# Mutating a minibinder against a GNAT family N-acetyltransferase

The target is a GNAT family N-acetyltransferase from Microbacteriaceae.

Target sequence: MDEVTIRRASSADARALAVLKRAWSAISSSAADSSAADSSAADPPGAGAAGDVADEFAEDLAAWMHDRAGDVVAVIAERGTRPVGMGWLVAFERVPDVHARARRVGDLQSVFVVAEERGRGVGTAIVSALCAAADERGIPRLTVSSSVRAVTLYERAGFQRRDDVLERRMPGP

Starting binder sequence: MDKITVILKDEDGKTYEREVPRRDLSQLAAEPGLIIRVGDNGRIKLKLSKEEYEKIKKRLDELLKQ

Here is the predicted structure of the unmutated complex.
């Protein structure tokens, strides 16, 4: 237990990945909820409490991963059996060009390390594993939408800032 | 700084240790079944078959000649 292991995940890891997705959401919700409500129900669902407790999100995630194994790579970081980090590569195909018919791009998503494991290279290992997966699959271009705090992580991995990326959000009512 | 310590270890316990630029780590982690180990001191360990060890060591030697 003196190491964190990083490995490729599959749909069999969906319960562990669901724990991490919920931890990610709880941090985002806590920031959003700080003005509105005390979070007395902030406990994540008890993973493995009965060993077979239904987890609809984990089941949906498993099916989603299974159906997209050719275009999605998940990486999980664990200390012993405890999930402590994750990251995702999502590949998609761009419109064919006159001189390049197969035009895949990859996007890094949901790169996350629990607070107690930050600052010791786990994020670097996750990003490196995702980049290696992209390279193996011949995906020549990766993007990521980064929080301000994580920009250095990606820049150290070789990502470069671009000032010509634009985002449009659908207007609200 | 922008480097991280990488330790390769083969199944016989042979080791190879180098400082590797973080941007080059992806060139070491190409195998789908590879397990990357991160120690509490931030060092990266790769446990490799003999064949993988020689392949990755050669790649590291080439990278670090720059």
């Amino acid at each position: 237990m003196d190491e964190v292991t990083i490995r490729r995940a599959s749909s069999a890891d969906a319960r562990a990945l669901a724990v991490l997705k919920r931890a990610w959401s709880a941090i985002s919700s806590s920031a959003a909820d700080s003005s509105a409500a005390d979070s007395s129900a902030a406990d994540p669902p008890g993973a493995g409490a009965a060993g077979d407790v239904a987890d609809e999100f984990a089941e949906d995630l498993a099916a989603w991963m299974h159906d997209r194994a050719g275009d999605v790579v998940a990486v999980i970081a664990e200390r012993g059996t405890r999930p402590v980090g994750m990251g995702w590569l999502v590949a998609f195909e761009r419109v064919p060009d006159v001189h390049a018919r197969a035009r895949r791009v990859g996007d890094l998503q949901s790169v996350f390390v629990v607070a107690e494991e930050r600052g010791r290279g786990v994020g670097t290992a996750i990003v490196s594993a995702l980049c290696a997966a992209a390279d193996e699959r011949g995906i020549p271009r990766l993007t990521v939408s980064s929080s301000v705090r994580a920009v250095t992580l990606y820049e150290r991995a070789g990502f470069q800032r671009r000032d010509d990326v634009l985002e449009r959000r659908m207007p609200g009512p | 700084m922008d480097k991280i310590t990488v330790i390769l270890k083969d199944e016989d316990g042979k080791t190879y240790e180098r400082e590797v630029p973080r941007r080059d780590l992806s060139q070491l982690a190409a195998e789908p079944g590879l397990i990357i180990r991160v120690g509490d001191n931030g060092r990266i360990k790769l446990k490799l078959s003999k064949e993988e060890y020689e392949k990755i060591k050669k790649r590291l030697d080439e990278l670090l000649k720059q």

Every structure and binding effect described here was predicted by computation, not measured.

## Round 1: R23T

R23T made the modelled interaction much weaker than that of the starting design, the first reference. In the binder's first helix, R23 had made a backbone hydrogen bond with target R156 and packed against target A157. Threonine kept the bond but lost the packing, suggesting that a short, branched side chain suited this spot poorly.

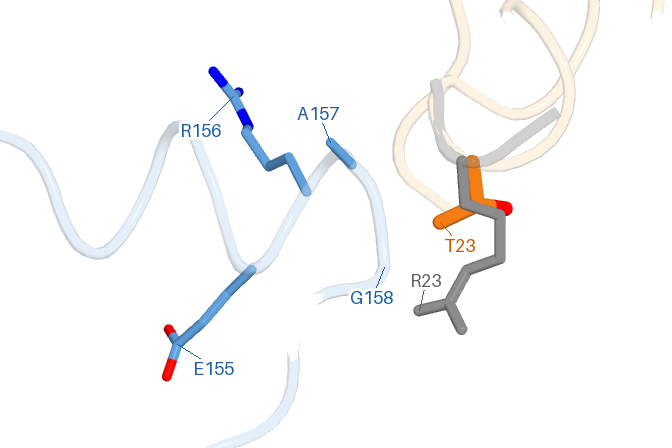
R23T near target R156 and A157, with the old side chain gray, the new one orange and target residues blue. These views use one predicted model apiece and draw its polar contacts as dashes; some don't hold up in repeat predictions, and the text doesn't count them.

## Round 2: D2Q/G42Y

D2Q/G42Y came out far behind in the prediction. Binder D2, in a loop, had formed a salt bridge with target R156, while G42, in the fourth strand, had grazed target R120. The variant could not be placed reliably on the target. Lost charge or crowding by tyrosine could each have been responsible.

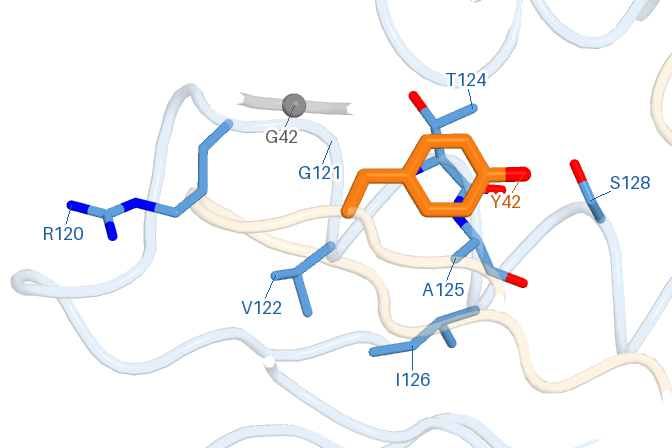
G42Y laid onto the reference pose, near target R120, G121 and T124.

## Round 3: V38S/K45H

The calculation strongly disfavored V38S/K45H. In the binder's third strand, V38 had paired its backbone with target V4 and packed against target I6 and G121. Binder K45 had formed a salt bridge with target E3. No dependable binding mode emerged, perhaps because serine offered little hydrophobic surface or because histidine is mostly uncharged.

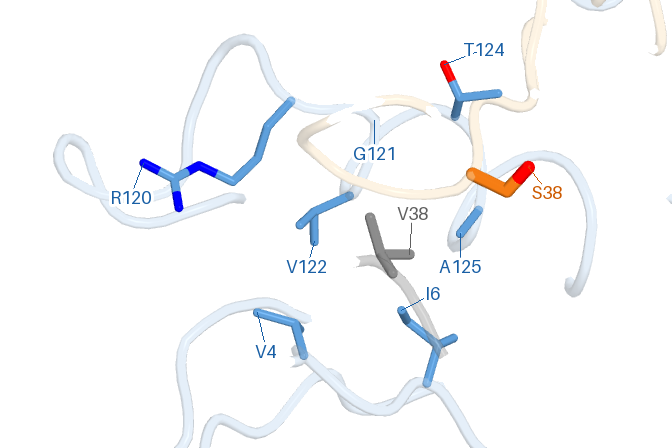
V38S laid onto the reference pose, near target V4, I6 and G121.

## Round 4: M1S/D40N

M1S/D40N was predicted to improve binding and became the reference. Binder M1 had only brushed target R156, whereas S1 made a backbone hydrogen bond to it. In a binder loop, N40 replaced the salt bridges from D40 to target R79 and R120 with hydrogen bonds. Binder V38 also gained packing on target V122, while binder D2 lost its salt bridge. Neither mutation could be credited alone.

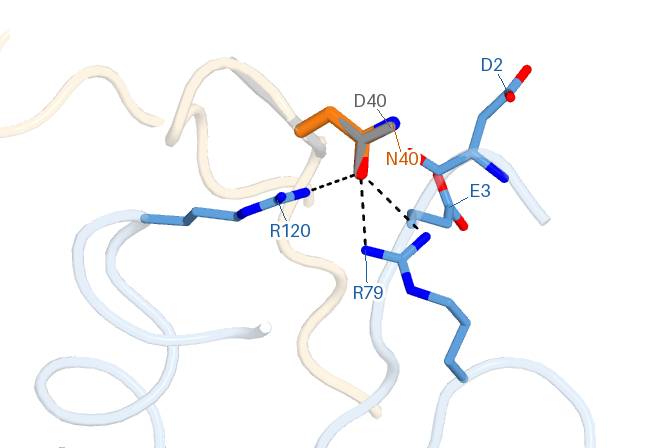
D40N beside target R79 and R120.

## Round 5: A30E

A30E was predicted to be very harmful. This binder loop alanine had lightly touched target R8, A132 and E136, and the variant had no convincing pose. A larger, acidic side chain may have been crowded there or repelled by target E136.

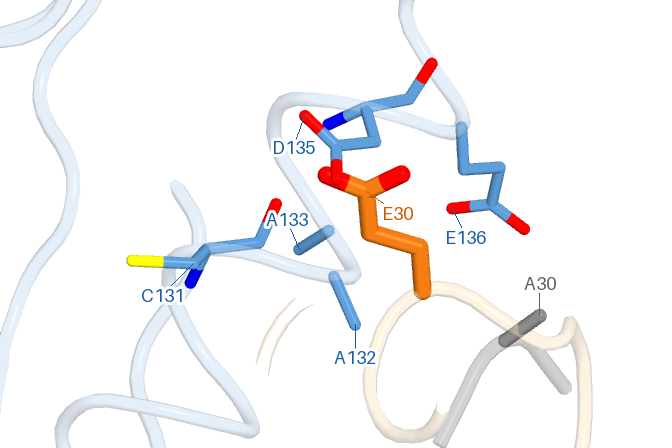
A30E laid onto the reference pose, near target A132, D135 and E136.

## Round 6: R23F/A29R

With R23F/A29R, the modelled interaction became far weaker. Binder R23 had contacted target R156 and A157, and the loop residue A29 had just reached target A132. The variant's placement was too uncertain to read new contacts. Losing the flexible arginine at 23 may have hurt, as in round 1, but the effect of A29R could not be separated.

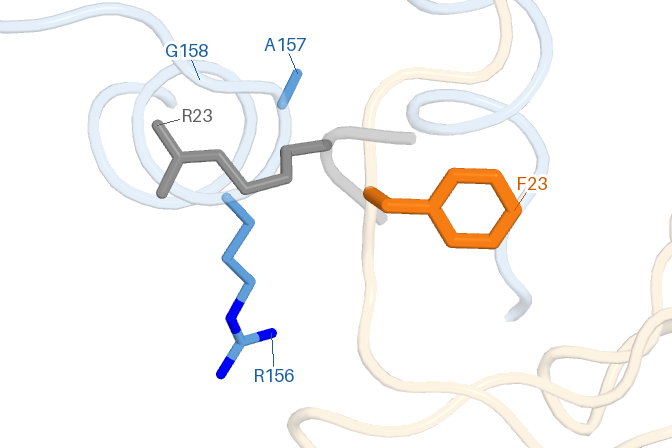
R23F laid onto the reference pose, near target R156 and A157.

## Round 7: R22I/G39L

R22I/G39L came out ahead in the prediction and was carried forward as the reference. Binder R22, in the first helix, had hydrogen-bonded to target T124 and packed on T124 and R156, bringing two positive charges close together. Isoleucine gave up the hydrogen bond but kept the packing, plausibly relieving repulsion.

In the binder's third strand, L39 only skimmed target D2, E3 and R120, as glycine had, though it may still have contributed. Binder R23 lost its packing on target A157, so that contact appeared dispensable.

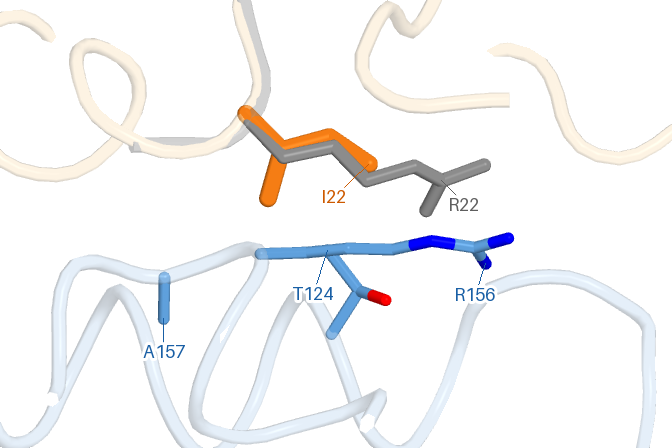
R22I against target T124 and R156.

## Round 8: P32D/R37G

P32D/R37G was predicted to impair binding severely. The binder's loop residue P32 had rested on target E136, and its strand residue R37 had packed and formed a salt bridge with target E3. No reliable pose remained. Aspartate may have been repelled by E136, while glycine removed a charge partner for E3 and may have loosened the strand.

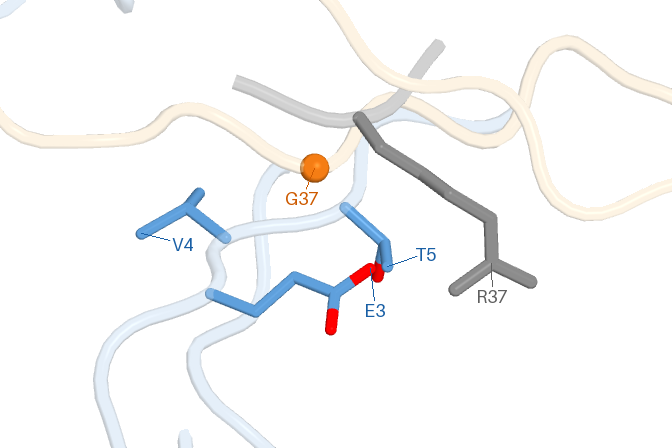
R37G near target E3, V4 and T5.

## Round 9: R23K

R23K was predicted to be harmless, and the reference stayed. Lysine retained the backbone hydrogen bond with target R156, although binder K45 lost its salt bridge with target E3. Set beside threonine and phenylalanine, this suggested that position 23 preferred a long, flexible, positive side chain, for reasons the contacts did not fully reveal.

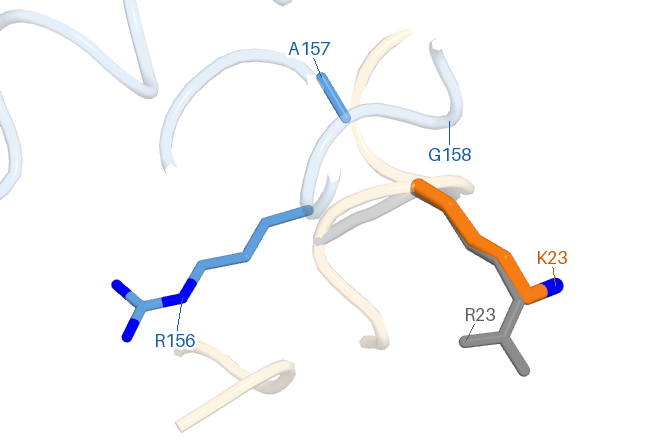
R23K near target R156, A157 and G158.

## Round 10: I4V/I36W

I4V/I36W left the modelled interaction about unchanged and was not kept. In the binder's first strand, V4 lost the faint touch of I4 on target T124. In the third, W36 preserved the backbone bond with target I6 and added packing on target A125, S128 and A129.

Binder D2 regained its salt bridge, but binder S1, S26 and V38 lost contacts with target R156, S128 and V122, respectively. Gains and losses may have cancelled.

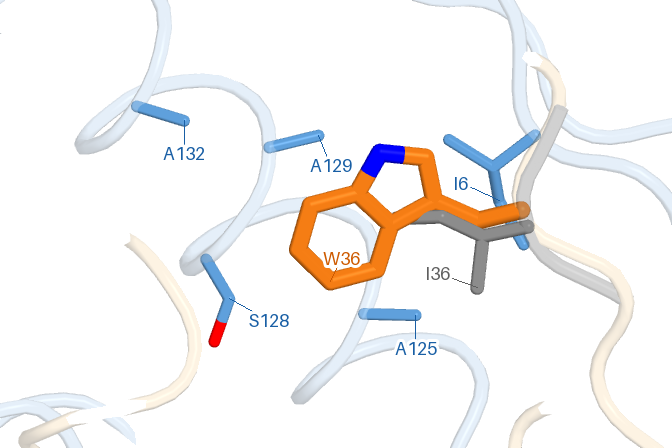
I36W beside target I6, A125, S128 and A129.

## Round 11: L25N

L25N was heavily disfavored by the calculation. Binder L25, in the first helix, had packed against target S128, and the asparagine variant found no trustworthy pose. A polar amide was probably a poor substitute for leucine, either against the target helix or in supporting the binder's own fold.

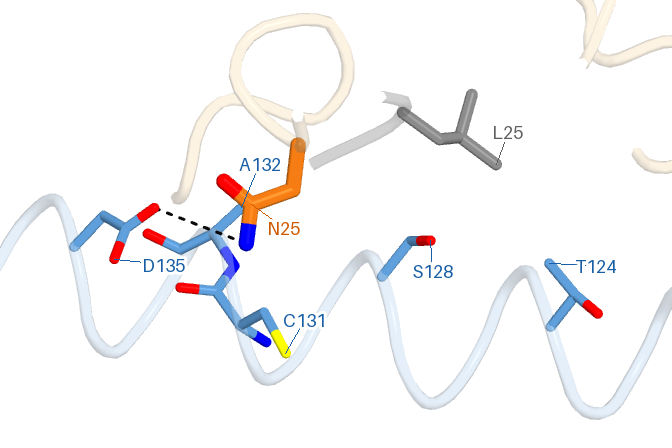
L25N near target T124, S128 and C131.

## Round 12: I36V/V38S

I36V/V38S fell far behind in the prediction. These binder residues had paired their backbones with target I6 and V4, and V38 had also packed on target I6, G121 and V122. The variant could not be positioned with confidence. Both mutations trimmed hydrophobic bulk, which may have been needed to hold the paired strand in place.

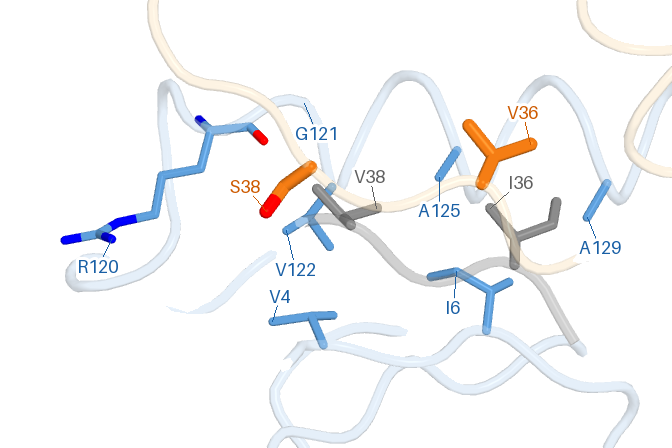
I36V and V38S near target V4, I6, V122 and A125.

## Round 13: I22A/V38S

The modelled interaction weakened greatly with I22A/V38S, and the pose was again uncertain. Alanine removed most of the binder side chain that had packed on target T124 and R156, while serine replaced the valine beside target I6, G121 and V122. Every variant containing V38S had fared badly, pointing to a need for nonpolar packing there, although it was never tested alone.

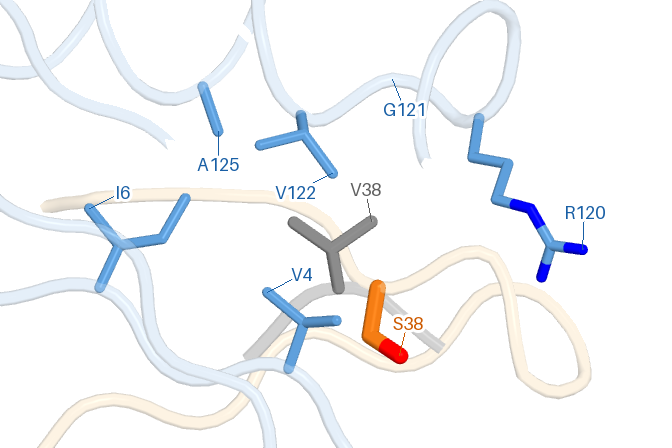
V38S near target I6, G121 and V122.

## Round 14: R23K/L39E

R23K/L39E came out level in the prediction, so the reference was retained. Binder K23 kept the backbone bond with target R156, and E39, like leucine, only grazed target D2, E3 and R120. Binder S26 lost its packing on target S128. Since R23K alone had been neutral, position 39 seemed tolerant of very different chemistry.

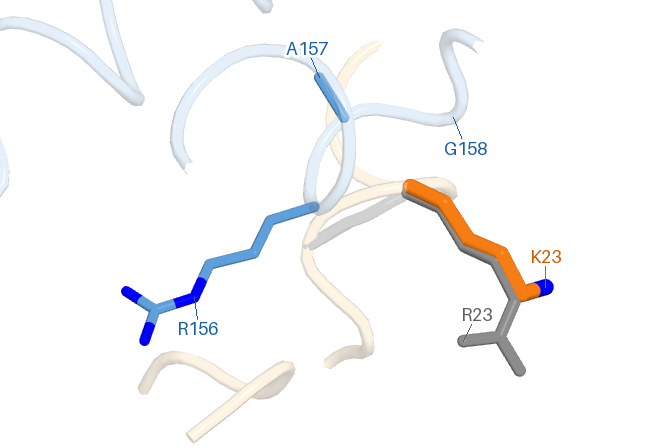
R23K beside target R156 and A157.

## Round 15: L34V

L34V was predicted to impair binding. The binder's loop residue L34 had made only glancing contact with target I6, and valine made no steady contact. Meanwhile, binder D2 regained its salt bridge with target R156, and binder I36 gained packing on target I6. The contacts did not explain the setback; leucine may have helped to shape the loop.

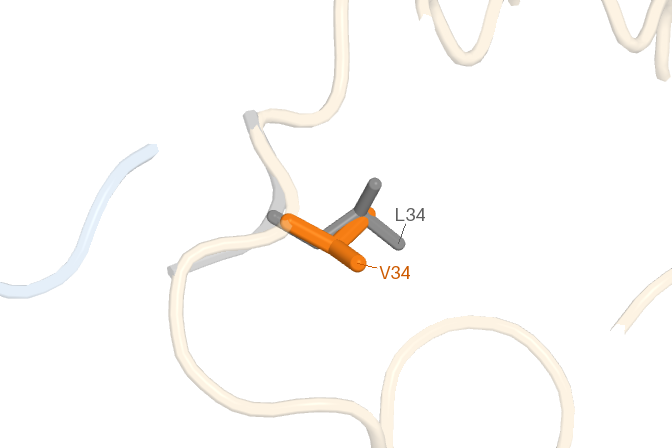
L34V, with no target residue close enough to be drawn.

## Round 16: A29F

The calculation favored A29F, which became the reference. Alanine in this binder loop had scarcely reached target A132, whereas phenylalanine packed on target S128 and A129. These small helix residues probably left room for a broad, nonpolar ring.

Binder D2 recovered its salt bridge with target R156, and binder I36 gained packing on target I6. In exchange, binder S26, V38 and K45 lost contacts with target S128, I6 and E3, respectively.

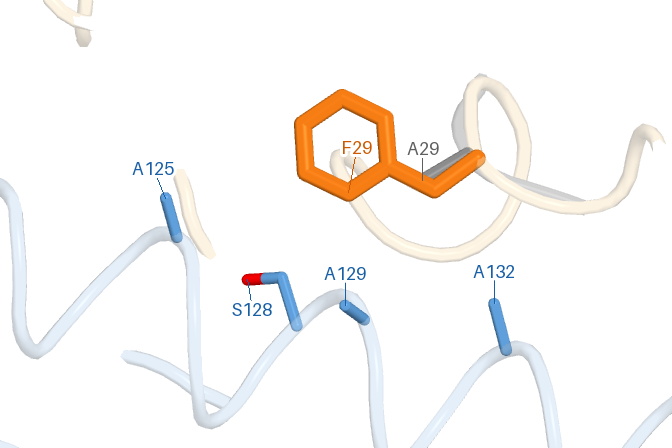
A29F against target A125, S128, A129 and A132.

## Round 17: F29R

F29R was predicted to be strongly harmful. Arginine abandoned the packing on target S128 and A129 and merely brushed target E136, while binder I36 lost its packing on target I6. Together with round 6, this suggested that size alone was not enough and that the patch preferred a nonpolar partner.

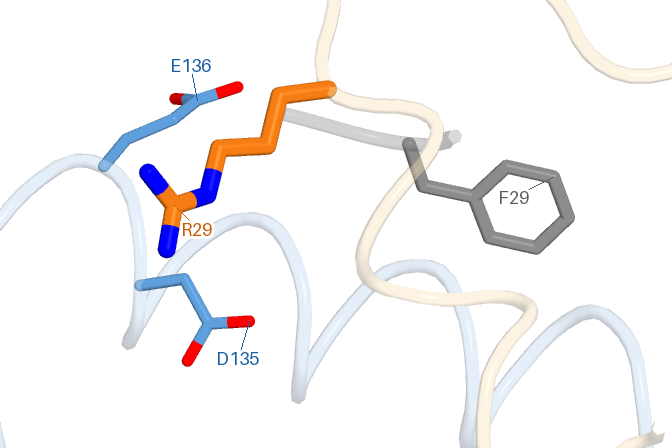
F29R near target D135 and E136, with the earlier binder laid onto the new pose.

## The resulting design

The best design was the reference from round 16, carrying M1S/R22I/A29F/G39L/D40N. It came out far ahead of the start in the prediction, with a confidently modelled interface.

Final binder sequence: SDKITVILKDEDGKTYEREVPIRDLSQLFAEPGLIIRVLNNGRIKLKLSKEEYEKIKKRLDELLKQ

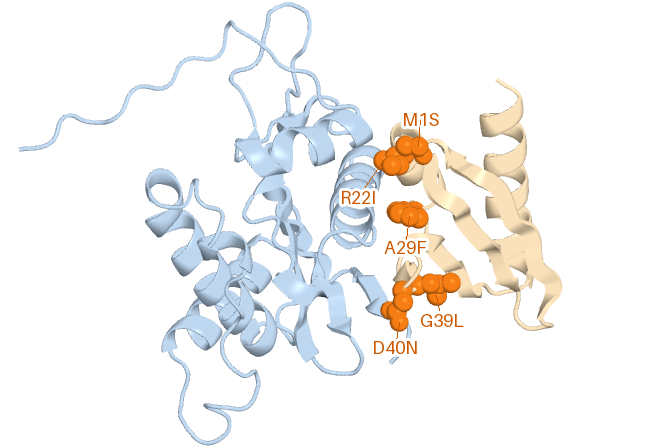
The whole final complex, with the target pale blue, the binder pale orange and side chains that differ from the start as orange spheres.

## What this target wants from a binder

The predictions favored a binder strand paired with the target's N-terminal strand, through backbone bonds from binder 36 and 38 to target I6 and V4. Hydrophobic side chains suited both positions, with tryptophan tolerated at 36 alongside I4V. Between them, binder R37 complemented target E3, and just beyond, binder N40 bonded to target D2 and R79.

Against the target helix spanning T124 to A132, the calculation favored nonpolar packing from binder I22, L25 and F29, with S26 resting on target C131 and A132. Near target R156, the favored design had aspartate at binder position 2 and no positive charge at 22, while 23 accepted arginine or lysine. Leucine was preferred to valine at 34, and 39 appeared permissive.

The predictions argued against threonine at 23, asparagine at 25, arginine at 29 and glutamate at 30. Serine at 38 and the pairs D2Q/G42Y and P32D/R37G were also disfavored, though their individual effects remained unresolved.